# Reading a nanobody interface against a GIY-YIG protein

The target is a bacterial GIY-YIG domain-containing protein, possibly a single domain of it: MNSYFVYIVRCSDEAYYTGITNDIDRRISEHNFGIDSKCFTFKRRPVELVYSEYFSNVKDAISMEKRIKGWTRKKKEALIKGDFEELVRLSKKGSHTSTGSV

The starting binder is a nanobody (VHH): QVQLQESGGGLVQAGGSLRLSCVASGRTLDDNVNVWFRQAPGKERKFVAAIKNERTNYAESVKGRFTISRDNAKNTVHLQMNSLKPEDTAVYYCHSFDLTTGEYYWGKGTQVTVSS

Predicted structure:
């Protein structure tokens, strides 16, 4: 069974980190345990899962992850809250601005 | 090429029900934000409801009366409209937004008329 998840965690400094995994619970535990000292989240622990989305197709998951990483903080927050009216509105305004998230 | 086709509109008495359908061709709706908008004559197009995966979002004026759903096997989004009121009279548009590409699509709309 092919299962892929795109997720967003909120870090201790309120920054967002976007990732992809096949196991959300394991990955969040890895972030908080600090298994990779070079990871963006290492110095920003603890992290809290605030969004996850299942994909059956890895290419779609990768595309979504890349798009979210380039979103403004407002677009990420709209997705997290499930405010799809706002998300669609923000997405049609054209350019987006990178914010302090990965 | 993506095309969205709405159906299920018509004339209904206040208090009645209608079920709108939006069928996509040319691609799947699976991972998109799928939205119903409506536009009354002389007014701006307004948000009605959205669905992405298992999550839904409704305009306050329709909460409790309308239900959005998706049938991925048929590549179709539905809007179940109950307890209809004259102020629900509008052209209803299907809209699909692909978050991964930024591409969006509109249907041509279906008329809903609610008489008192």
């Amino acid at each position: 069974m092919n299962s892929y998840f795109v997720y967003i965690v909120r870090c201790s400094d309120e920054a967002y980190y976007t990732g992809i995994t096949n196991d959300i619970d394991r990955r969040i535990s890895e972030h908080n345990f600090g298994i990779d000292s070079k990871c963006f989240t290492f110095k920003r622990r603890p992290v809290e899962l605030v969004y996850s989305e299942y994909f059956s197709n890895v290419k779609d998951a990768i595309s979504m992850e890349k798009r979210i990483k380039g979103w403004t903080r407002k677009k990420k927050e709209a997705l997290i809250k499930g405010d799809f009216e706002e998300l669609v509105r923000l997405s049609k305004k054209g350019s987006h601005t990178s914010t302090g998230s990965v | 090429q993506v095309q969205l086709q709405e159906s299920g509109g018509g004339l209904v008495q206040a208090g009645g029900s209608l079920r709108l359908s939006c069928v996509a061709s040319g691609r799947t709706l699976d991972d998109n934000v799928n939205v119903w908008f409506r536009q009354a004559p002389g007014k701006e197009r307004k948000f009605v409801a959205a669905i992405k995966n298992e999550r839904t979002n409704y305009a306050e004026s329709v909460k409790g009366r309308f239900t959005i759903s998706r049938d991925n096997a048929k590549n179709t989004v539905h809007l179940q409209m109950n307890s209809l009121k004259p102020e629900d009279t509008a052209v209803y548009y299907c809209h699909s937004f692909d978050l991964t590409t930024g591409e969006y699509y509109w249907g041509k709309g279906t008329q809903v008329t609610v008489s008192s």

The site is mostly helical, including target residues D60, M64, R67, L79, F84 and V88, with a strand carrying E53 and F55 and loop residues such as W71 and D83. Numbering is sequential along each chain and follows no antibody scheme. Every structure and outcome here is computed, and none rests on a binding measurement. Each mutant is built on the running best and compared with it, beginning with the starting nanobody.

## H95N and L99F

Problem: In the binder's CDR3, H95 hydrogen-bonds to target K92. L99 lies against target M64, W71 and L87, and its backbone bonds to R67. What do H95N and L99F do together?

Solution: Predicted affinity falls sharply, and the starting design stays. The mutant cannot be placed reliably on the target, so there are no contacts to explain the loss or assign it to either substitution.

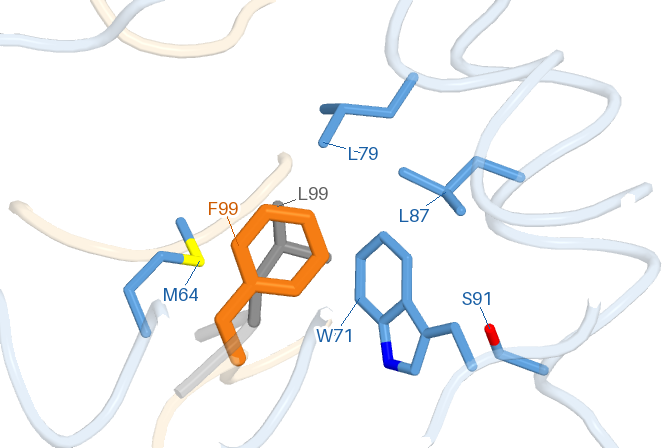
L99F is shown with target M64, W71, L79, L87 and S91, with the old side chain gray, the new one orange and target residues blue, as in every close-up. Throughout, dashed lines are the polar contacts of just the one model drawn; the text follows the consensus of the predictions, so the two can differ.

## Y104H

Problem: Binder Y104, in CDR3, rests on target K92. How does the smaller ring of Y104H fare?

Solution: Predicted binding is stronger, and this mutant becomes the running best. H104 only grazes target S91, S98 and T99. Elsewhere, binder T100 reaches target D60 and the backbone of binder T101 bonds to target R67, while binder L99 leaves target L87. The benefit may come from the loop settling differently, since the histidine itself touches so little.

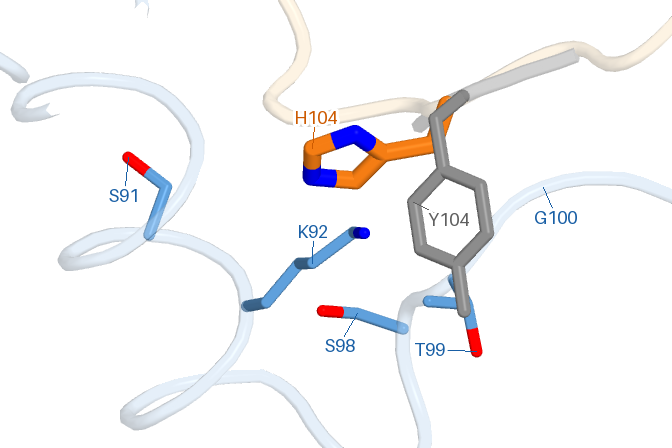
Y104H is shown with target S91, K92, S98, T99 and G100.

## F97S and T100S

Problem: In CDR3, binder F97 covers target V88 and S91, and binder T100 touches target D60. What follows from F97S with T100S?

Solution: The pair is expected to hurt and is dropped. S97 hardly reaches target V88, while S100 moves to target S63 and M64. Binder T101 loses its bond to target R67. Removing the ring's nonpolar surface is a plausible cause, though neither substitution is tested alone.

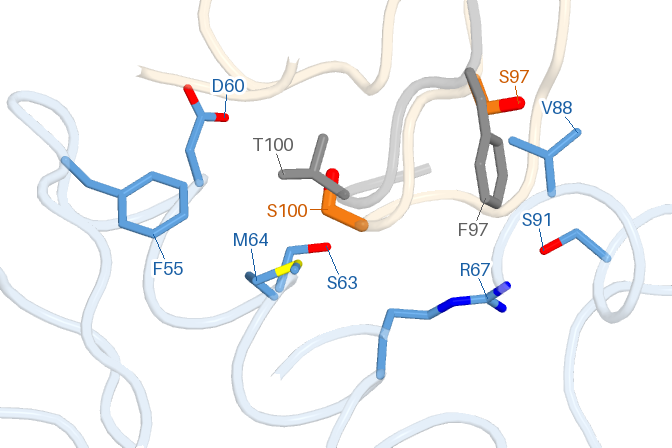
F97S and T100S are shown with target D60, S63, M64, R67, V88 and S91.

## N57D

Problem: Binder N57, in CDR2, leans on target F84 and hydrogen-bonds to its backbone. Does the negative charge of N57D matter?

Solution: It is predicted to be tolerated, with no gain, so N57 stays. D57 keeps the F84 contacts and adds a bond to the backbone of target E85, but sits close to target D83. Repulsion between the acids may cancel the added bond.

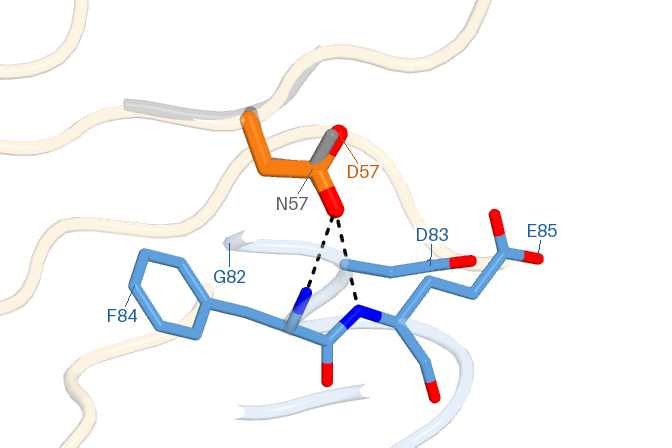
N57D is shown with target G82, D83, F84 and E85.

## D31N and F97Y

Problem: Binder D31, in CDR1, touches target F55 and lies near the acidic E53 and D60. Binder F97 meets target V88 and S91. Where do D31N and F97Y lead?

Solution: Predicted affinity rises, and both substitutions enter the running best. N31 still touches target F55, and now lies against E53 and hydrogen-bonds to it and to the backbone of Y54. Y97 keeps the ring's contacts. Replacing a repelled charge with a hydrogen-bond donor is the likelier explanation, but the two effects are not separated.

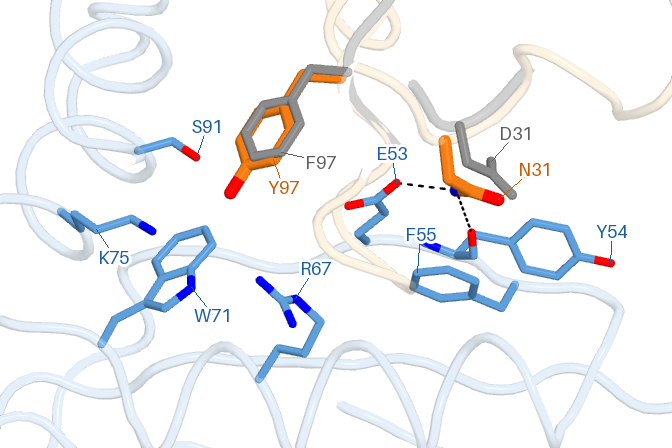
D31N and F97Y are shown with target E53, Y54, F55, R67, K75 and S91.

## N31K and N53G

Problem: Binder N31 engages target E53, Y54 and F55, while binder N53, in CDR2, just brushes target Y51 and E53. What comes of N31K with N53G?

Solution: Predicted binding is about unchanged, and the running best stands. K31 forms a salt bridge with target E53 and keeps the Y54 and F55 contacts. G53 makes no lasting contact. An exposed salt bridge may be worth little more than the hydrogen bond it replaces.

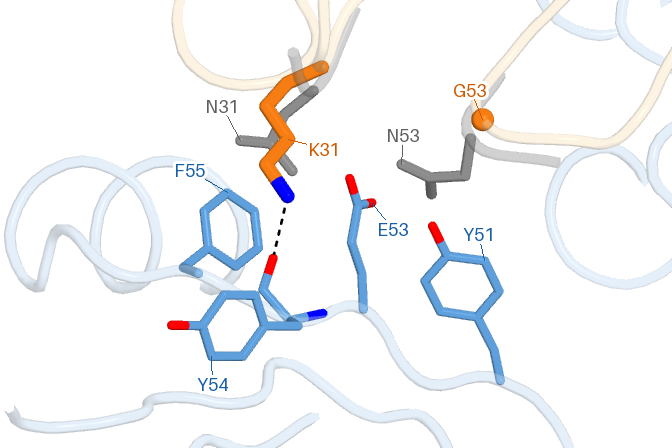
N31K and N53G are shown with target Y51, E53, Y54 and F55.

## N31Q and L99F

Problem: Binder N31 bonds to target E53 and Y54, and binder L99 sits against target M64 and W71. How do the larger side chains of N31Q and L99F fit?

Solution: They are predicted to be very damaging and are discarded. Q31 keeps target Y54 and F55 but loses E53. F99 touches more of the target, adding L79 and L87. Both mutants carrying L99F fare very poorly, which suggests that the ring is too bulky here, although it has a partner substitution each time.

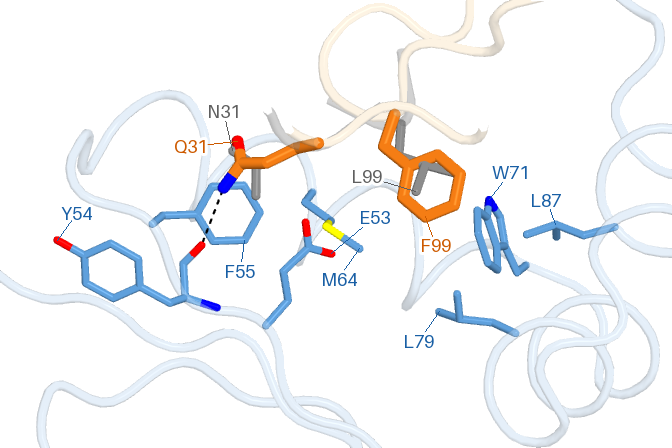
N31Q and L99F are shown with target E53, Y54, F55, M64, W71, L79 and L87.

## R55L and G102E

Problem: Binder R55, in CDR2, bonds to the backbone of target L79 and I80 and lies on F84. Binder G102, in CDR3, skims target R67. What is the net effect of R55L and G102E?

Solution: Predicted affinity holds level, and neither is kept. L55 retains only target F84. E102 touches target R67, bonds to W71 and forms a salt bridge with K75, while the backbone bonding to R67 shifts from binder L99 and T101 to T100. Gains and losses may cancel, or both may be small.

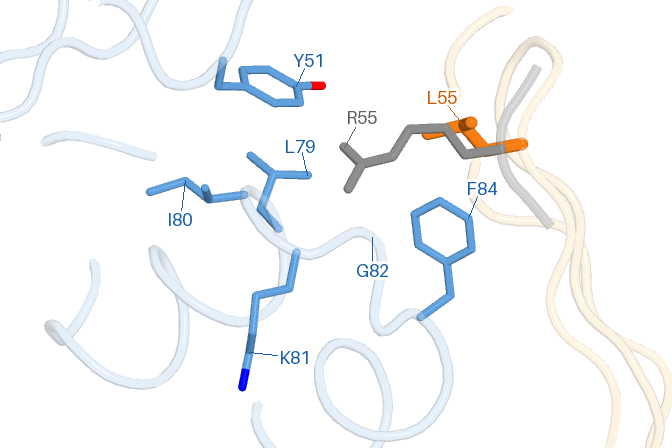
R55L is shown with target L79, I80, K81, G82 and F84.

## R55K

Problem: Binder R55 contacts target F84 and the backbone of L79 and I80. What happens with R55K, which keeps the charge?

Solution: The substitution is expected neither to help nor to hurt, and R55 remains. K55 touches target F84 but gives up the backbone bonds, while binder R27 gains a salt bridge with target D60. The arginine's bonds therefore seem dispensable, unless that bridge compensates.

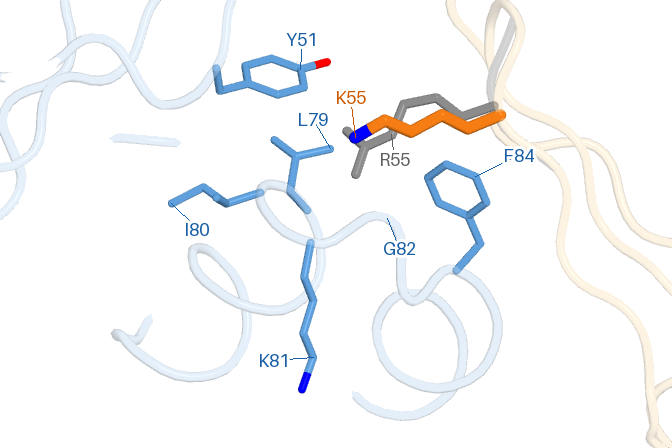
R55K is shown with target L79, I80, K81, G82 and F84.

## G102Y and H104W

Problem: Binder G102 lightly touches target R67, and binder H104 grazes target V88, S91 and S95. What do the large rings of G102Y and H104W bring?

Solution: Predicted binding is much weaker, so the running best is unchanged. Y102 meets target R67 and bonds to W71, but W104 finds no stable partner. Binder L99 and T101 lose their backbone bonds to target R67, and binder T100 leaves target D60. The added bulk may displace CDR3.

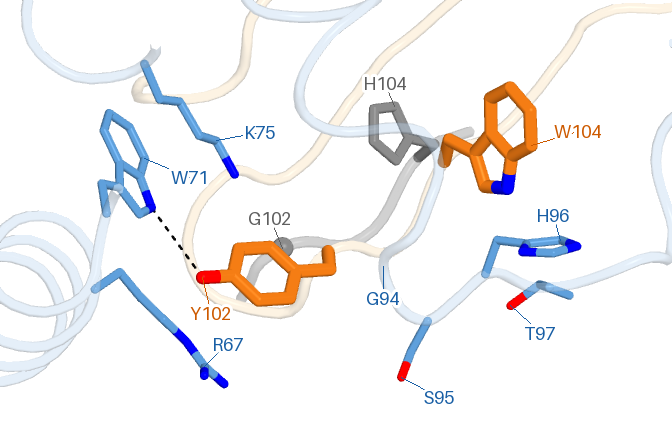
G102Y and H104W are shown with target R67, W71, K75, S95 and H96.

## K52R and G102D

Problem: Binder K52, in CDR2, forms a salt bridge with target E53 and lies along L79 and F84. Binder G102 is at the edge of target R67. How does K52R with G102D compare?

Solution: Predicted affinity drops steeply, and the mutant is set aside. R52 keeps target E53 and F84 and bonds to Y51, but leaves L79. D102 forms salt bridges with target R67 and K75. Meanwhile, binder N31 loses its bond to target E53 and its contact with F55. The broader arginine may disturb its neighbours at a cost the new bridges cannot repay.

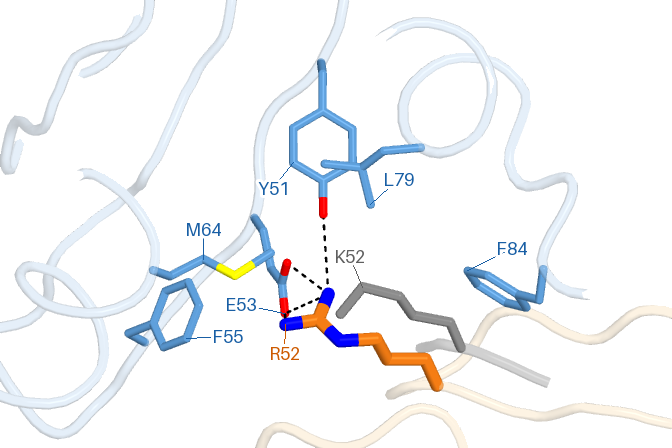
K52R is shown with target Y51, E53, F55, L79 and F84.

## T100D and E103D

Problem: In CDR3, binder T100 touches target D60, and binder E103 has no regular partner. What results from T100D and E103D?

Solution: The pair is expected to hurt badly and is not retained. D100 makes a backbone bond to target R67 but puts negative charge beside D60, while D103 stays out of contact. Binder N31 again loses its E53 bond and F55 contact on the target. Repulsion may contribute, though an effect of E103D on the loop cannot be excluded.

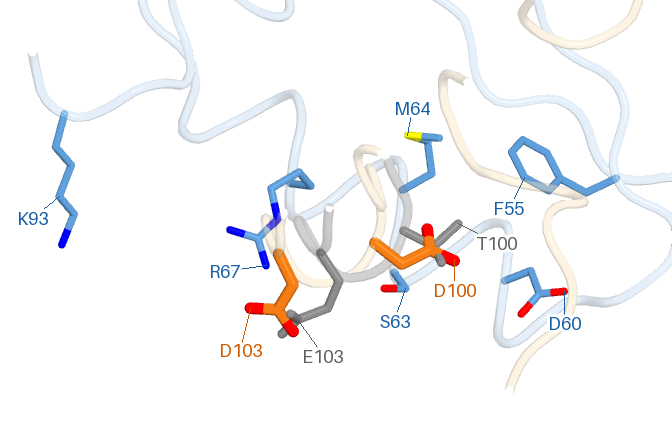
T100D and E103D are shown with target F55, D60, S63, M64 and R67.

## K52Y and R55Y

Problem: Binder K52 pairs with target E53, binder R55 bonds to the backbone of target L79 and I80, and both touch F84. Can K52Y and R55Y take over these roles?

Solution: Predicted binding is weaker, and both basic residues stay. The tyrosines touch target F84, but Y52 offers E53 a hydrogen bond in place of a salt bridge. Binder N31 shifts from target E53 and F55 to D60, and binder A50 leaves target F84. Since position 55 has tolerated other side chains, K52Y is the likelier cause.

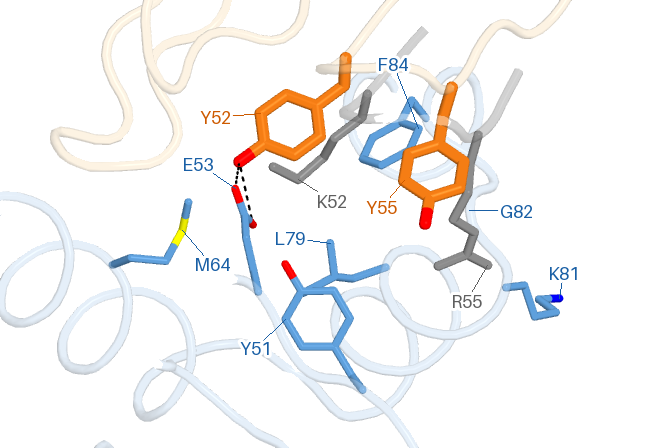
K52Y and R55Y are shown with target Y51, E53, L79 and F84.

## L99E and G102D

Problem: Binder L99 contacts target M64 and W71 and bonds through its backbone to R67, which binder G102 grazes. How does CDR3 take the acids of L99E and G102D?

Solution: They are predicted to be tolerated, without improving on the running best. E99 still lies against target M64 and W71, despite nearing the like charge of E53, and D102 makes only faint contacts. Binder Y97 gains a bond to target K75. Glutamate's methylene groups may partly stand in for leucine. The result also points toward K52R as the trouble in the earlier G102D mutant.

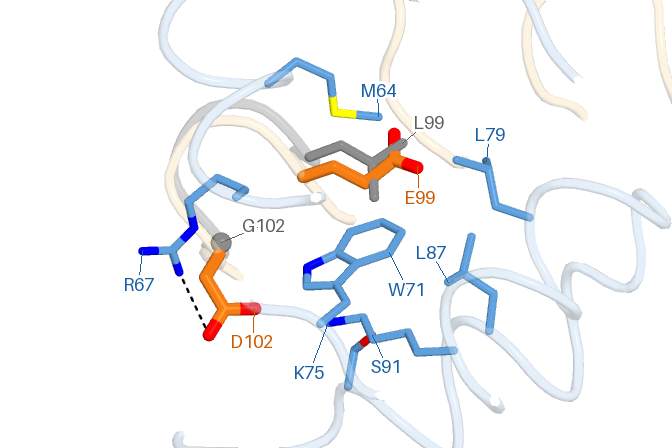
L99E and G102D are shown with target M64, R67, W71, K75 and S91.

## A50L

Problem: Binder A50, in CDR2, sits against target F84. What does the extra nonpolar surface of A50L do?

Solution: Predicted affinity falls, so alanine stays. L50 touches target E85 as well as F84, but binder K52 leaves target L79 and binder R55 loses its bonds to the target backbone. Despite some new contacts elsewhere, leucine probably wedges CDR2 away from a close fit.

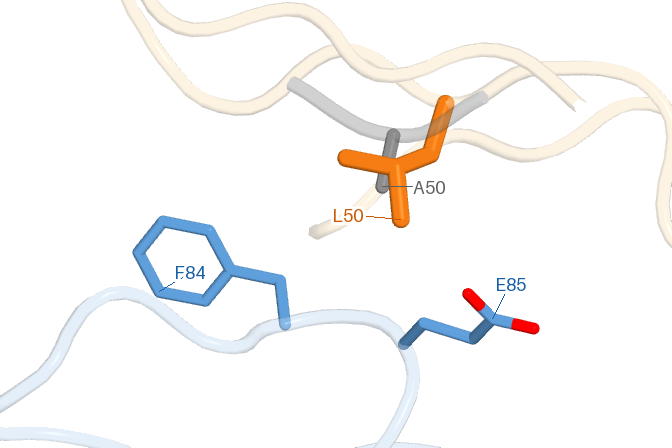
A50L is shown with target F84 and E85.

## N57Q and L99I

Problem: Binder N57 contacts target F84 and its backbone. Binder L99 meets target M64 and W71 and bonds to R67. What changes with N57Q and L99I?

Solution: The pair is predicted to be advantageous and becomes the running best. Q57 keeps target F84, adds a bond to the backbone of E85, and both touches and hydrogen-bonds to D83. I99 keeps target M64 and W71 without the R67 bond. Glutamine seems to gain the E85 bond that aspartate made while avoiding its repulsion, though L99I may share the credit.

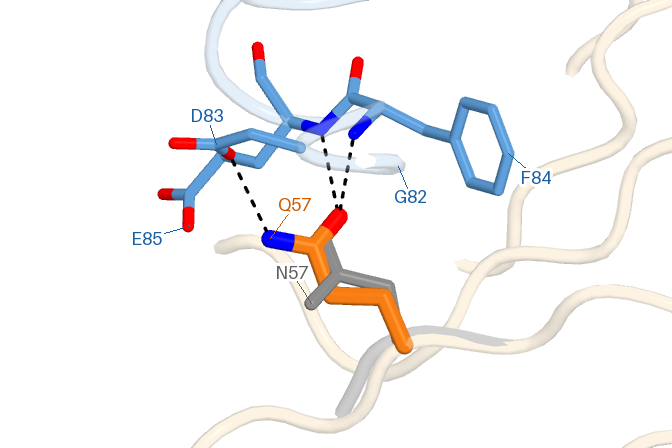
N57Q is shown with target G82, D83, F84 and E85.

## R55I and T100H

Problem: Binder R55 contacts target L79, I80 and F84, and binder T100 now rests on target S63 and M64. How do R55I and T100H perform?

Solution: Predicted binding weakens, and neither is carried forward. I55 holds only target F84. H100 touches target D60 and M64 and makes a backbone bond to R67, while binder N31 loses its bond to target Y54. Given the earlier tolerance at position 55, the histidine may be the poorer fit.

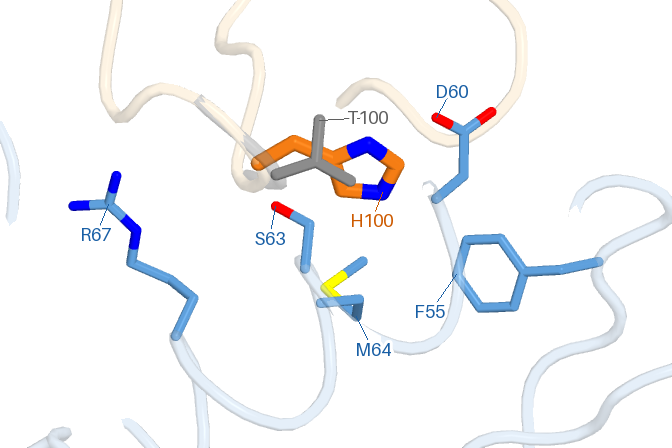
T100H is shown with target F55, D60, S63, M64 and R67.

## R55K and T100D

Problem: Binder R55 bonds to the backbone of target L79 and I80, and binder T100 lies against target S63 and M64. What does R55K do alongside T100D?

Solution: The combination is predicted to be damaging, and the running best holds. K55 keeps only target F84. D100 bonds to target S63 and R67 but leaves M64, and binder N31 loses target E53 and Y54. R55K alone was neutral on an earlier design, so T100D is the stronger suspect, perhaps through unsettling CDR1.

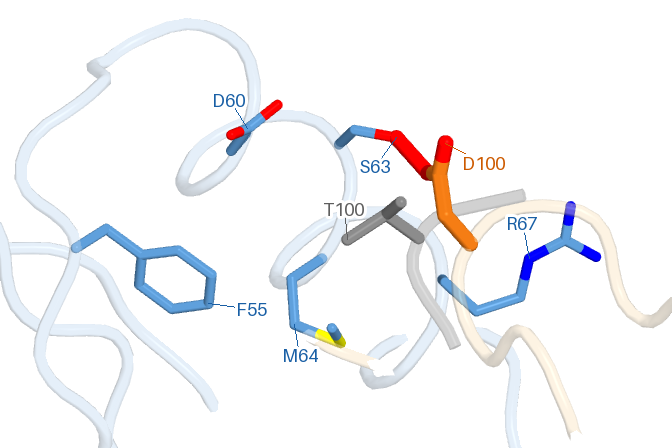
T100D is shown with target F55, D60, S63, M64 and R67.

## The resulting design

The best design overall carries D31N, N57Q, F97Y, L99I and Y104H. Its predicted binding is much stronger than that of the starting nanobody, and its interface is modelled with confidence.

Its sequence is: QVQLQESGGGLVQAGGSLRLSCVASGRTLDNNVNVWFRQAPGKERKFVAAIKNERTQYAESVKGRFTISRDNAKNTVHLQMNSLKPEDTAVYYCHSYDITTGEHYWGKGTQVTVSS

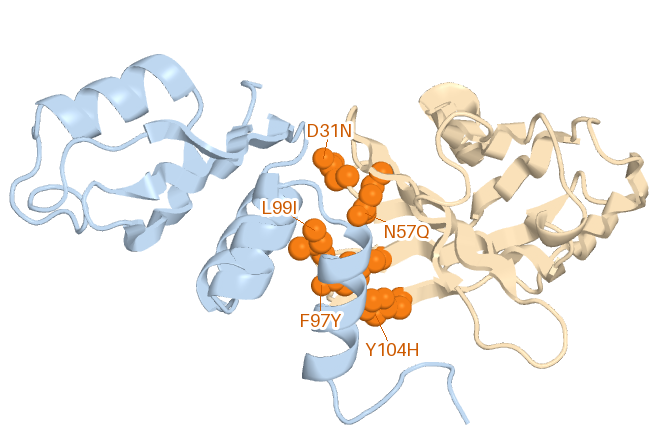
The whole final complex is shown with the target pale blue, the binder pale orange and the side chains that differ from the start as orange spheres.

## What this target wants

At target E53, the predictions favor lysine at binder position 52 and asparagine at 31, where lysine also appears tolerated. Every mutant that breaks the link between position 31 and target E53 has weaker predicted binding.

Around target F84, they favor close packing by binder V33, A50, K52 and R55. Alanine is preferred to leucine at 50, while 55 is more forgiving. A long, neutral glutamine at 57 suits target D83 and the neighbouring backbone.

In CDR3, they favor an aromatic ring at 97 over target V88 and S91, a medium-sized side chain such as isoleucine at 99 against target M64 and W71, threonine at 100, and histidine over tyrosine at 104.

They argue against aspartate at binder positions 31 and 100, phenylalanine at 99, and large rings at 102 and 104 together. Acids at 102 bring no net predicted gain, even when they form salt bridges. Most of these preferences are inferred from paired substitutions, but they share a lesson: judge a new contact together with what its neighbours lose.